Researcher: The surface this nanobody covers is a largely nonpolar patch of loops, with adjoining strand and helix, on an 8-oxo-dGTP diphosphatase from Planctomycetota.

The target sequence is MIGVVVREGRFLLIRRSAHVVAPRYYCFPGGGIHPGESEEEALVREFREELAVEVRPIRKIWRSVTPWQVQLSWWSAEIRGETCPTPNPAEVESVHWTTADEMANLPDSLPSNFEFLQAFRNGLIALRVEDAI

The starting nanobody is QVQLVESGGGLVQPGGSLRLSCAASGFTLNDFFNYWVRQAPGKGPEWLSHMPAGSTEGKYTDSVKGRFTISRDNAKNTLYLQMNSLKPDDTAVYYCVASSPYGVDEIYWGQGTQVTVSS

Computed backbone of the complex, before any changes:
Amino acid sequence: MIGVVVREGRFLLIRRSAHVVAPRYYCFPGGGIHPGESEEEALVREFREELAVEVRPIRKIWRSVTPWQVQLSWWSAEIRGETCPTPNPAEVESVHWTTADEMANLPDSLPSNFEFLQAFRNGLIALRVEDAI
Amino acid sequence: QVQLVESGGGLVQPGGSLRLSCAASGFTLNDFFNYWVRQAPGKGPEWLSHMPAGSTEGKYTDSVKGRFTISRDNAKNTLYLQMNSLKPDDTAVYYCVASSPYGVDEIYWGQGTQVTVSS
Repeated sequence: MIGVVVREGRFLLIRRSAHVVAPRYYCFPGGGIHPGESEEEALVREFREELAVEVRPIRKIWRSVTPWQVQLSWWSAEIRGETCPTPNPAEVESVHWTTADEMANLPDSLPSNFEFLQAFRNGLIALRVEDAI
Repeated sequence: QVQLVESGGGLVQPGGSLRLSCAASGFTLNDFFNYWVRQAPGKGPEWLSHMPAGSTEGKYTDSVKGRFTISRDNAKNTLYLQMNSLKPDDTAVYYCVASSPYGVDEIYWGQGTQVTVSS
């Protein structure tokens, strides 16, 4: 499951640490869902673990399927309060706020980033006032 | 039936060379991130090198950069690690690893091959 946080037209991305698979690649924050955990609960947990922030899940904005038939659930979310994302260095090297154009030109990005961007630019994903603020 | 099988390990003198091979079956290596990982006795795993899905460009940690070269033969579905200028500190079990390009928990590990560098 994957979290989409937007501020002032910029998407929240992370750069993965050197200590995980796909090391030093850019991706959206997120991860797997634990047994008995809802998608919303997983999203809140992953943002706590990766970025030391509390998020409010807003809505599921998209679903994608990998070539290996794994479903990815994409949720808009907002960071609660005025806390800044703080990388957990075991999992996250750095935090980045990127425009869609900047994301399109990042080297070392997971394919899901470009699939999201294509769907977003083609109108399959619509971010509303409730998602962006 | 997914499988990764490493070969080419052995005993080598310091300054010597070895080439490790990893034959994959049940999936296409080019569709996944491909890695070489080593584990020395009493230490945690060290992720040495990787080749991103669909790429021919290898990436390396500082400890092996310039000495080790990762490559893939897509026709043989085989990953390689050319190891030159070997040092005793390179002694470890070397694993071939593949992971999904989408960051989900599809990680495949080989059984490992022993590399021993000693005089």

Numbering runs sequentially along each chain, with no antibody scheme. Where does the binder sit?

Modeller: Its CDR3 reaches the target's Thr66 to Val70 stretch and the helix at Pro111, while CDR1 meets Trp68, Val21 and Tyr25. Every structure and effect here comes from computed models of the complex, not from measurement.

Researcher: What comes of changing the binder's aspartate 31 to arginine, proline 101 to alanine and tyrosine 102 to phenylalanine?

Modeller: Predicted binding is reduced, and the variant has no reliable placement. All three original residues touch the target's Trp68, and Tyr102 hydrogen-bonds to its Glu115. Phenylalanine lacks that hydroxyl and alanine loosens the loop, but no swap can be singled out.

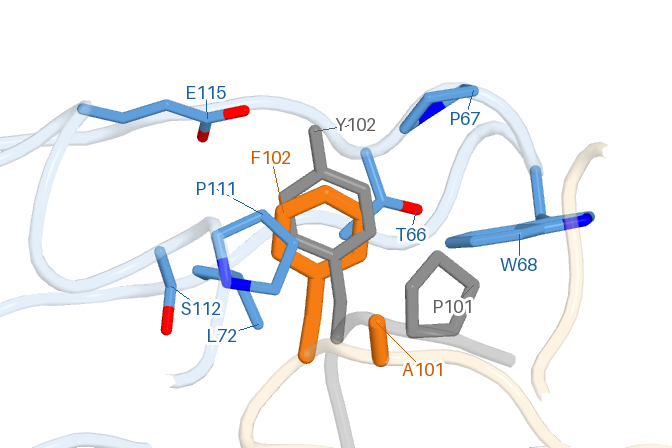
Tyrosine 102 to phenylalanine and proline 101 to alanine near target Trp68, Pro111 and Glu115, with old side chains gray, new ones orange and target residues blue. In every panel, a dashed line is a polar contact in that particular model; only those that persist from model to model count as bonds in the text.

Researcher: And serine 100 to asparagine, valine 104 to glycine and glutamate 106 to aspartate?

Modeller: The modelled interface deteriorates, leaving the pose uncertain. Ser100 and Glu106 only graze the target, whereas Val104 rests against its Val70. Glycine removes that nonpolar side chain, which may be part of the cost.

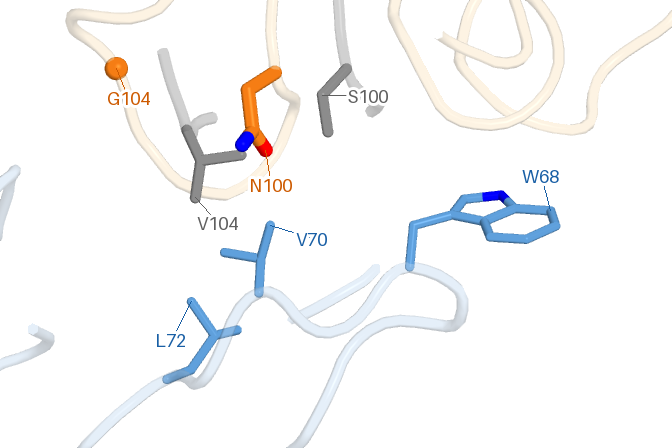
Serine 100 to asparagine and valine 104 to glycine, with target Trp68, Val70 and Leu72.

Researcher: What about tyrosine 102 to leucine alone?

Modeller: It is predicted to bind worse, with no dependable pose. Tyr102 spans the target's Thr66, Pro67, Trp68, Pro111, Ser112 and Glu115. In this loop, its ring or its hydrogen bond seems to matter.

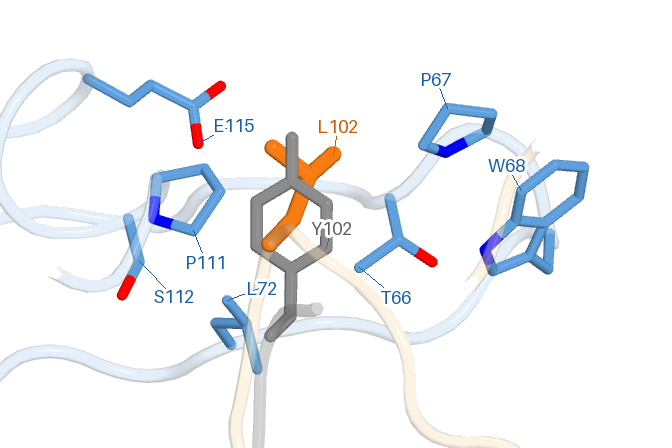
Tyrosine 102 to leucine among target Thr66, Pro67, Trp68, Pro111 and Glu115.

Researcher: How does glutamate 106 to leucine fare?

Modeller: The modelled interface improves, and this variant becomes the template. Glutamate only brushes the target's Trp68 and Val70. Leucine settles against Trp68, and the binder's Asp105 now meets Val70. A nonpolar side chain probably suits these oily neighbours better than a charge does.

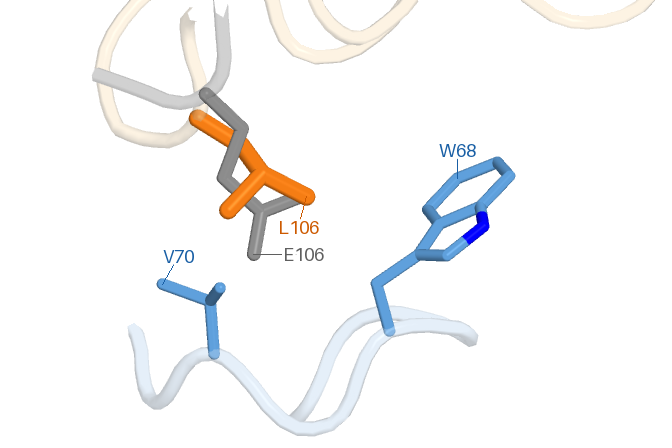
Glutamate 106 to leucine beside target Trp68 and Val70.

Researcher: Then leucine 106 to methionine?

Modeller: Predicted binding is essentially unchanged, so leucine stays. Methionine reaches both Trp68 and Val70 on the target, but the binder's Asp105 loses Val70, which looks like an even trade.

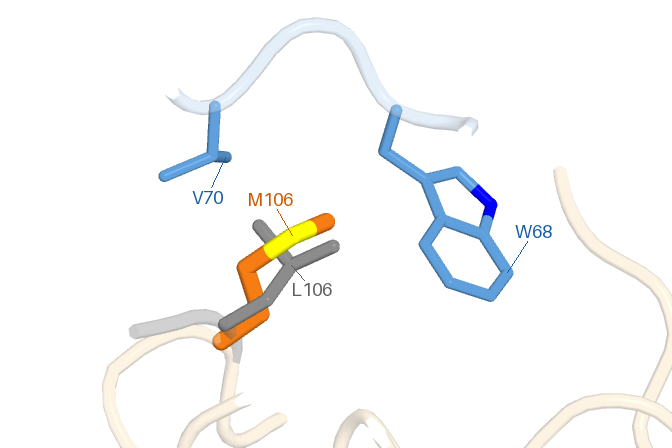
Leucine 106 to methionine beside target Trp68 and Val70.

Researcher: What does glycine 103 to methionine do?

Modeller: It brings a large predicted loss, and the binder cannot be placed with confidence. Gly103 lies lightly against the target's Val21 and Ala22. A long side chain may not fit there, or may disturb the bend of CDR3.

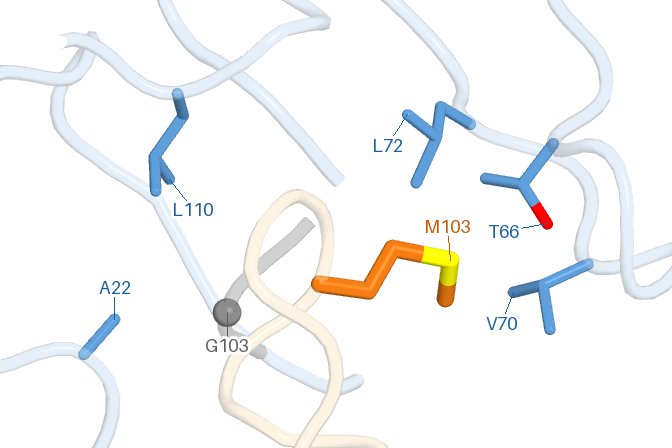
Glycine 103 to methionine, overlaid on the template's pose, with target Ala22, Thr66, Val70, Leu72 and Leu110.

Researcher: Suppose we combine serine 100 to aspartate, glycine 103 to aspartate and valine 104 to proline.

Modeller: That variant is predicted to bind much worse, and its pose is unresolved. The original residues only skim the target, at Trp68, Val21, Ala22 and Arg16, so lost contacts explain little. Replacing a flexible glycine and adding a rigid proline could reshape the loop.

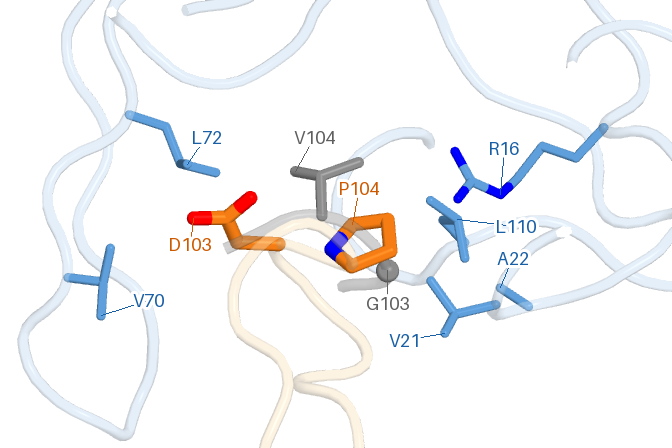
Valine 104 to proline and glycine 103 to aspartate, with target Arg16, Val21, Ala22, Leu72 and Leu110.

Researcher: And serine 100 to aspartate, tyrosine 102 to leucine and glycine 103 to aspartate?

Modeller: The predicted gain is large, making this the new template. The pose shifts. Asp100 hydrogen-bonds to the target's Thr66 and the backbone of Trp68, where serine barely reached. Asp103 lies against Leu72. Leu102 keeps most of tyrosine's neighbours but gives up Trp68 and the hydrogen bond to Glu115.

In CDR1, Phe27 gains the target's Trp68, Phe32 gains Pro67, and Phe33 exchanges Ala22 for Leu110. The binder's Ser99 loosens from Val21, and its Pro101 leaves Trp68.

Researcher: Haven't all those swaps appeared in predicted losses?

Modeller: Yes, Leu102 alone on the starting design, and the aspartates alongside Pro104. Their value apparently depends on the rest of the loop, so the credit belongs to the combination.

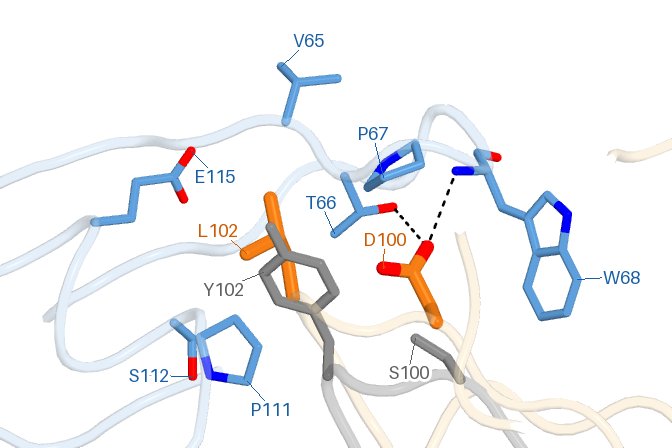
Tyrosine 102 to leucine and serine 100 to aspartate, with target Thr66, Pro67, Trp68, Pro111 and Glu115.

Researcher: What happens with valine 104 to proline on this template?

Modeller: Predicted binding is reduced. Valine now sits against the target's Ala22 and Leu110. Proline keeps both and adds Arg16 and Val21, so the contacts don't account for the loss. Its constrained backbone may strain the loop.

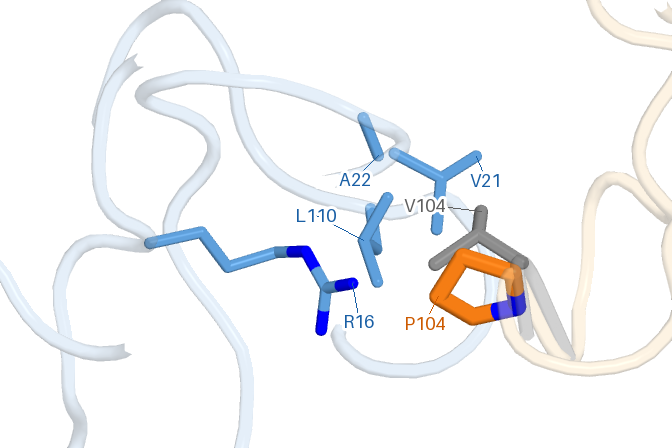
Valine 104 to proline among target Arg16, Val21, Ala22 and Leu110.

Researcher: How about alanine 98 to proline, aspartate 103 to serine and leucine 106 to isoleucine?

Modeller: The modelled interface deteriorates sharply, with no trustworthy pose. In the template, Ala98 grazes the target's Trp68, Asp103 meets Leu72 and Leu106 meets Val70. Proline could distort the base of CDR3 and serine offers less reach, though their effects cannot be separated.

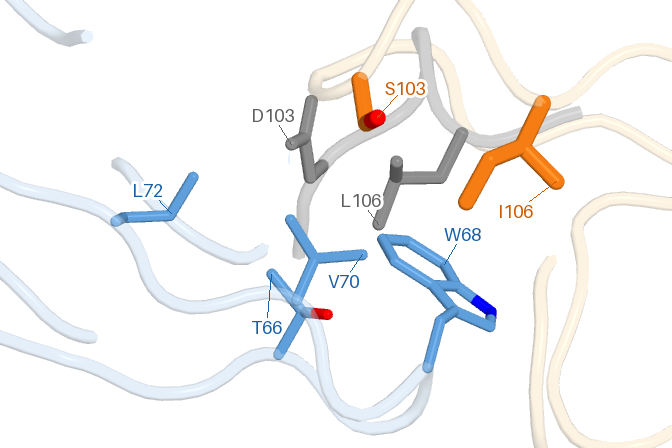
Leucine 106 to isoleucine and aspartate 103 to serine, with target Thr66, Trp68, Val70 and Leu72.

Researcher: In CDR2, what about lysine 59 to tryptophan?

Modeller: A large predicted loss follows, and the placement becomes uncertain. Lys59 forms a salt bridge with the target's Asp108. Tryptophan is bulky and uncharged, so losing that pairing is a likely cause.

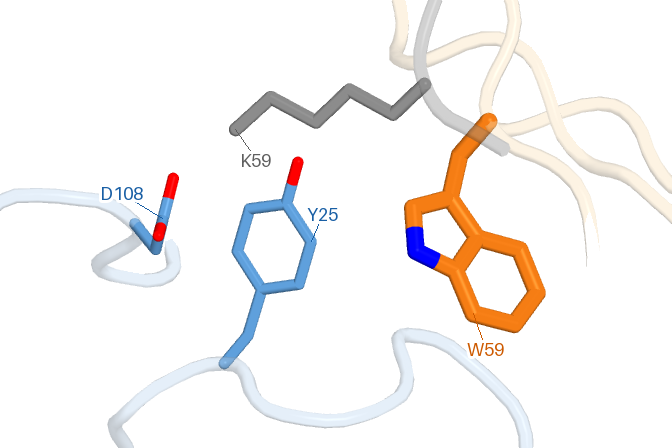
Lysine 59 to tryptophan near target Tyr25 and Asp108.

Researcher: And serine 99 to tyrosine?

Modeller: It is predicted to bind far worse, without a settled pose. Ser99 makes only glancing contact with the target's Val21 and Trp68. With little to lose by removing serine, the trouble is probably finding room for a ring.

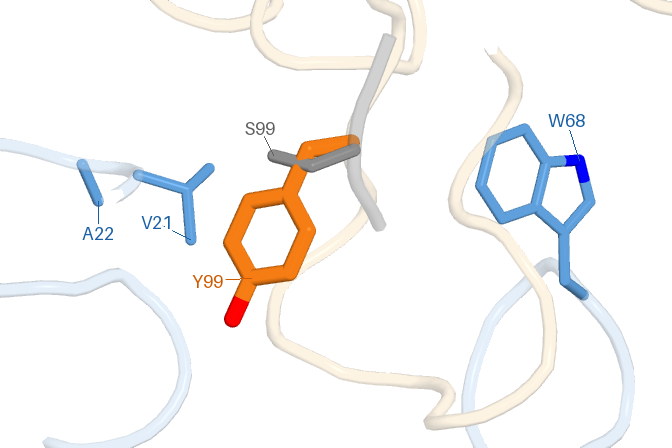
Serine 99 to tyrosine, overlaid on the template's pose, with target Val21, Ala22 and Trp68.

Researcher: What of phenylalanine 33 to lysine, alanine 98 to isoleucine and leucine 106 to valine?

Modeller: Predicted binding is greatly reduced, and no convincing pose emerges. Phe33 nestles among the target's Tyr25, Leu110 and Pro111, an unpromising place for a charge. Added bulk at 98 near Trp68, or shorter reach from 106 toward Val70, could also contribute.

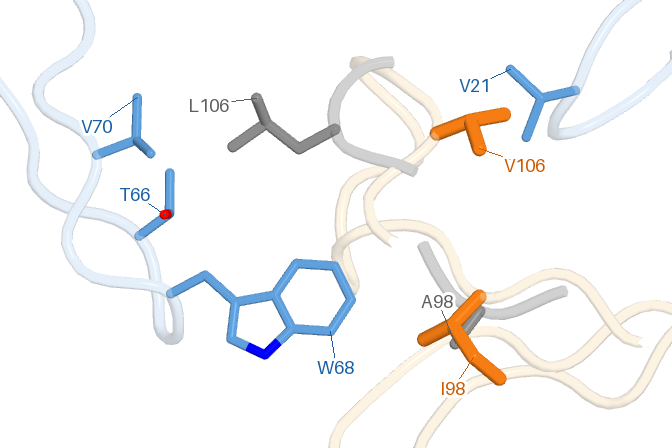
Leucine 106 to valine and alanine 98 to isoleucine, overlaid on the template's pose, with target Val21, Thr66, Trp68 and Val70.

Researcher: How does phenylalanine 27 to leucine turn out?

Modeller: The modelled interface deteriorates greatly. Phenylalanine leans on the target's Trp68, while leucine finds no lasting contact. The binder's Phe32 and Pro101 both lose Pro67, and Asp100 loses its bond to the Trp68 backbone, although Trp47 gains one to the backbone of target His19. The aromatic ring seems to steady this whole side of the interface.

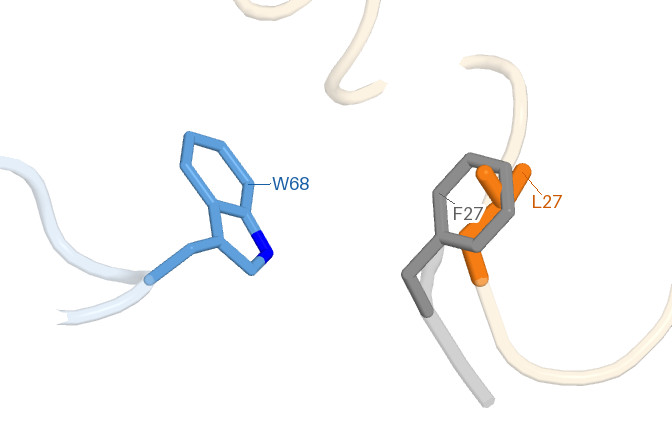
Phenylalanine 27 to leucine beside target Trp68.

Researcher: What about isoleucine 107 to alanine?

Modeller: This gives a predicted gain and is carried into the template. Isoleucine touches the target's Val21, and alanine gives that up, while the binder's Trp47 gains a hydrogen bond to the His19 backbone. Less bulk may let that target loop settle against the framework. The same bond appears with Leu27, though, so it is no guarantee of improvement.

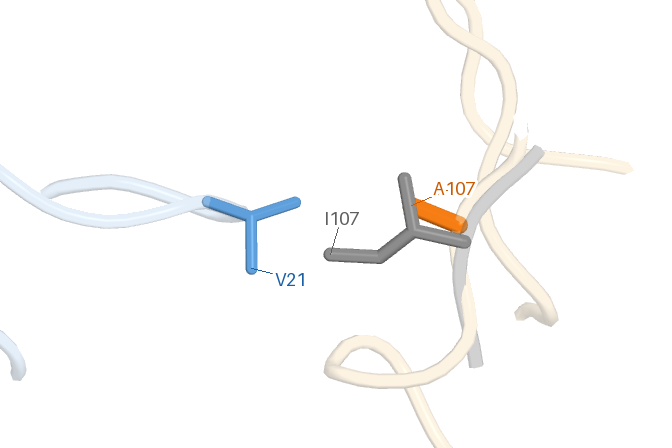
Isoleucine 107 to alanine beside target Val21.

Researcher: And valine 104 to methionine?

Modeller: The predicted loss is large. Methionine keeps the target's Leu110 but trades Ala22 for Arg16. The binder's Asp105 loses the salt bridge it makes with Arg16 in the template, and Phe33 loses Leu110. The longer side chain probably crowds both neighbours out.

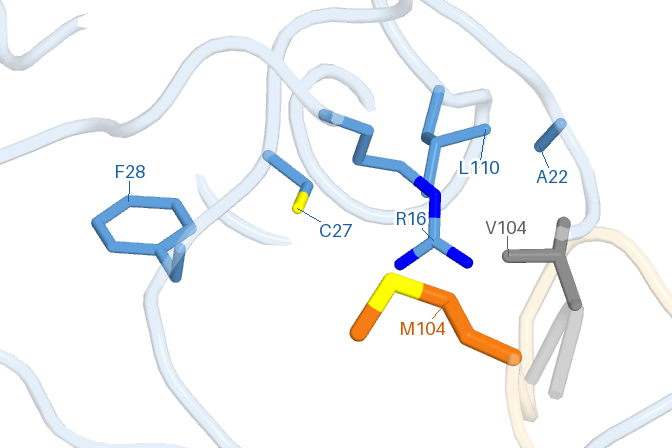
Valine 104 to methionine, with target Arg16, Ala22, Cys27, Phe28 and Leu110.

Researcher: What does phenylalanine 33 to tryptophan bring?

Modeller: That variant is predicted to bind worse. Tryptophan retains the target's Tyr25, Leu110 and Pro111 and adds Ala22, but the binder's Phe32 loses Pro67 and Leu102 loses Ser112. The larger ring may nudge other parts of the binder away.

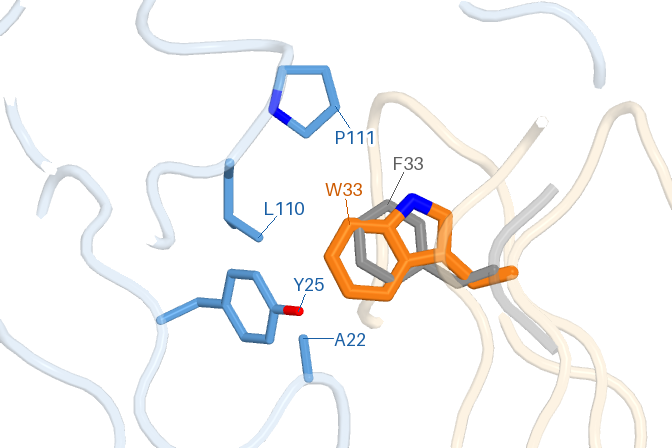
Phenylalanine 33 to tryptophan among target Ala22, Tyr25, Leu110 and Pro111.

Researcher: And leucine 106 to isoleucine by itself?

Modeller: Predicted binding holds about level, and the template keeps leucine. Here leucine touches the target's Trp68, while isoleucine touches Val70 instead. Either nonpolar contact seems to serve, which suggests the earlier loss involving Ile106 came from the accompanying swaps.

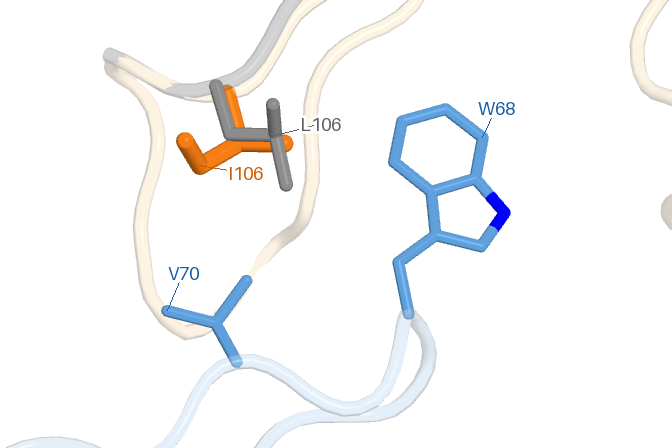
Leucine 106 to isoleucine beside target Trp68 and Val70.

Researcher: Which design is best overall?

Modeller: The template carrying Asp100, Leu102, Asp103, Leu106 and Ala107. It is predicted to bind far better than the start, with a confidently modelled interface.

Its sequence is QVQLVESGGGLVQPGGSLRLSCAASGFTLNDFFNYWVRQAPGKGPEWLSHMPAGSTEGKYTDSVKGRFTISRDNAKNTLYLQMNSLKPDDTAVYYCVASDPLDVDLAYWGQGTQVTVSS

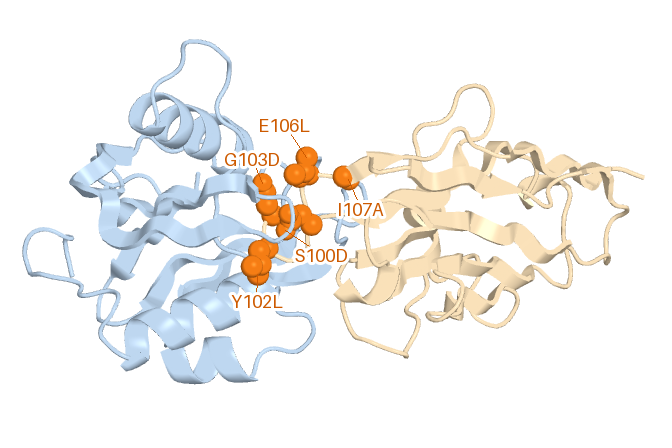
The whole final complex, with the target pale blue, the binder pale orange and side chains that differ from the start as orange spheres.

Researcher: So what does this target want from a binder?

Modeller: The predictions favor surrounding its Trp68 with aromatic and nonpolar side chains, notably the binder's Phe27, along with Phe32 and a leucine, methionine or isoleucine at 106. They favor phenylalanine at 33 against Tyr25, Leu110 and Pro111, and a compact valine at 104 against Ala22 and Leu110. Asp100, Leu102 and Asp103 are favored as a set, reaching from the target's Thr66 to its Leu72 and Glu115.

The modelled polar anchors pair the binder's Lys59 with Asp108, Asp105 with Arg16, and Asp100 with Thr66 and the Trp68 backbone. Its Tyr35 and Trp47 bond to the backbone of the target's His19 to Ala22 loop, and His50 to Tyr25.

The predictions prefer a small residue at 107 and discourage bulky ones at 59 and 99, methionine at 103 or 104, proline at 104 and a larger ring at 33. Extra contacts at one position can come with a predicted loss when neighbouring residues give up theirs.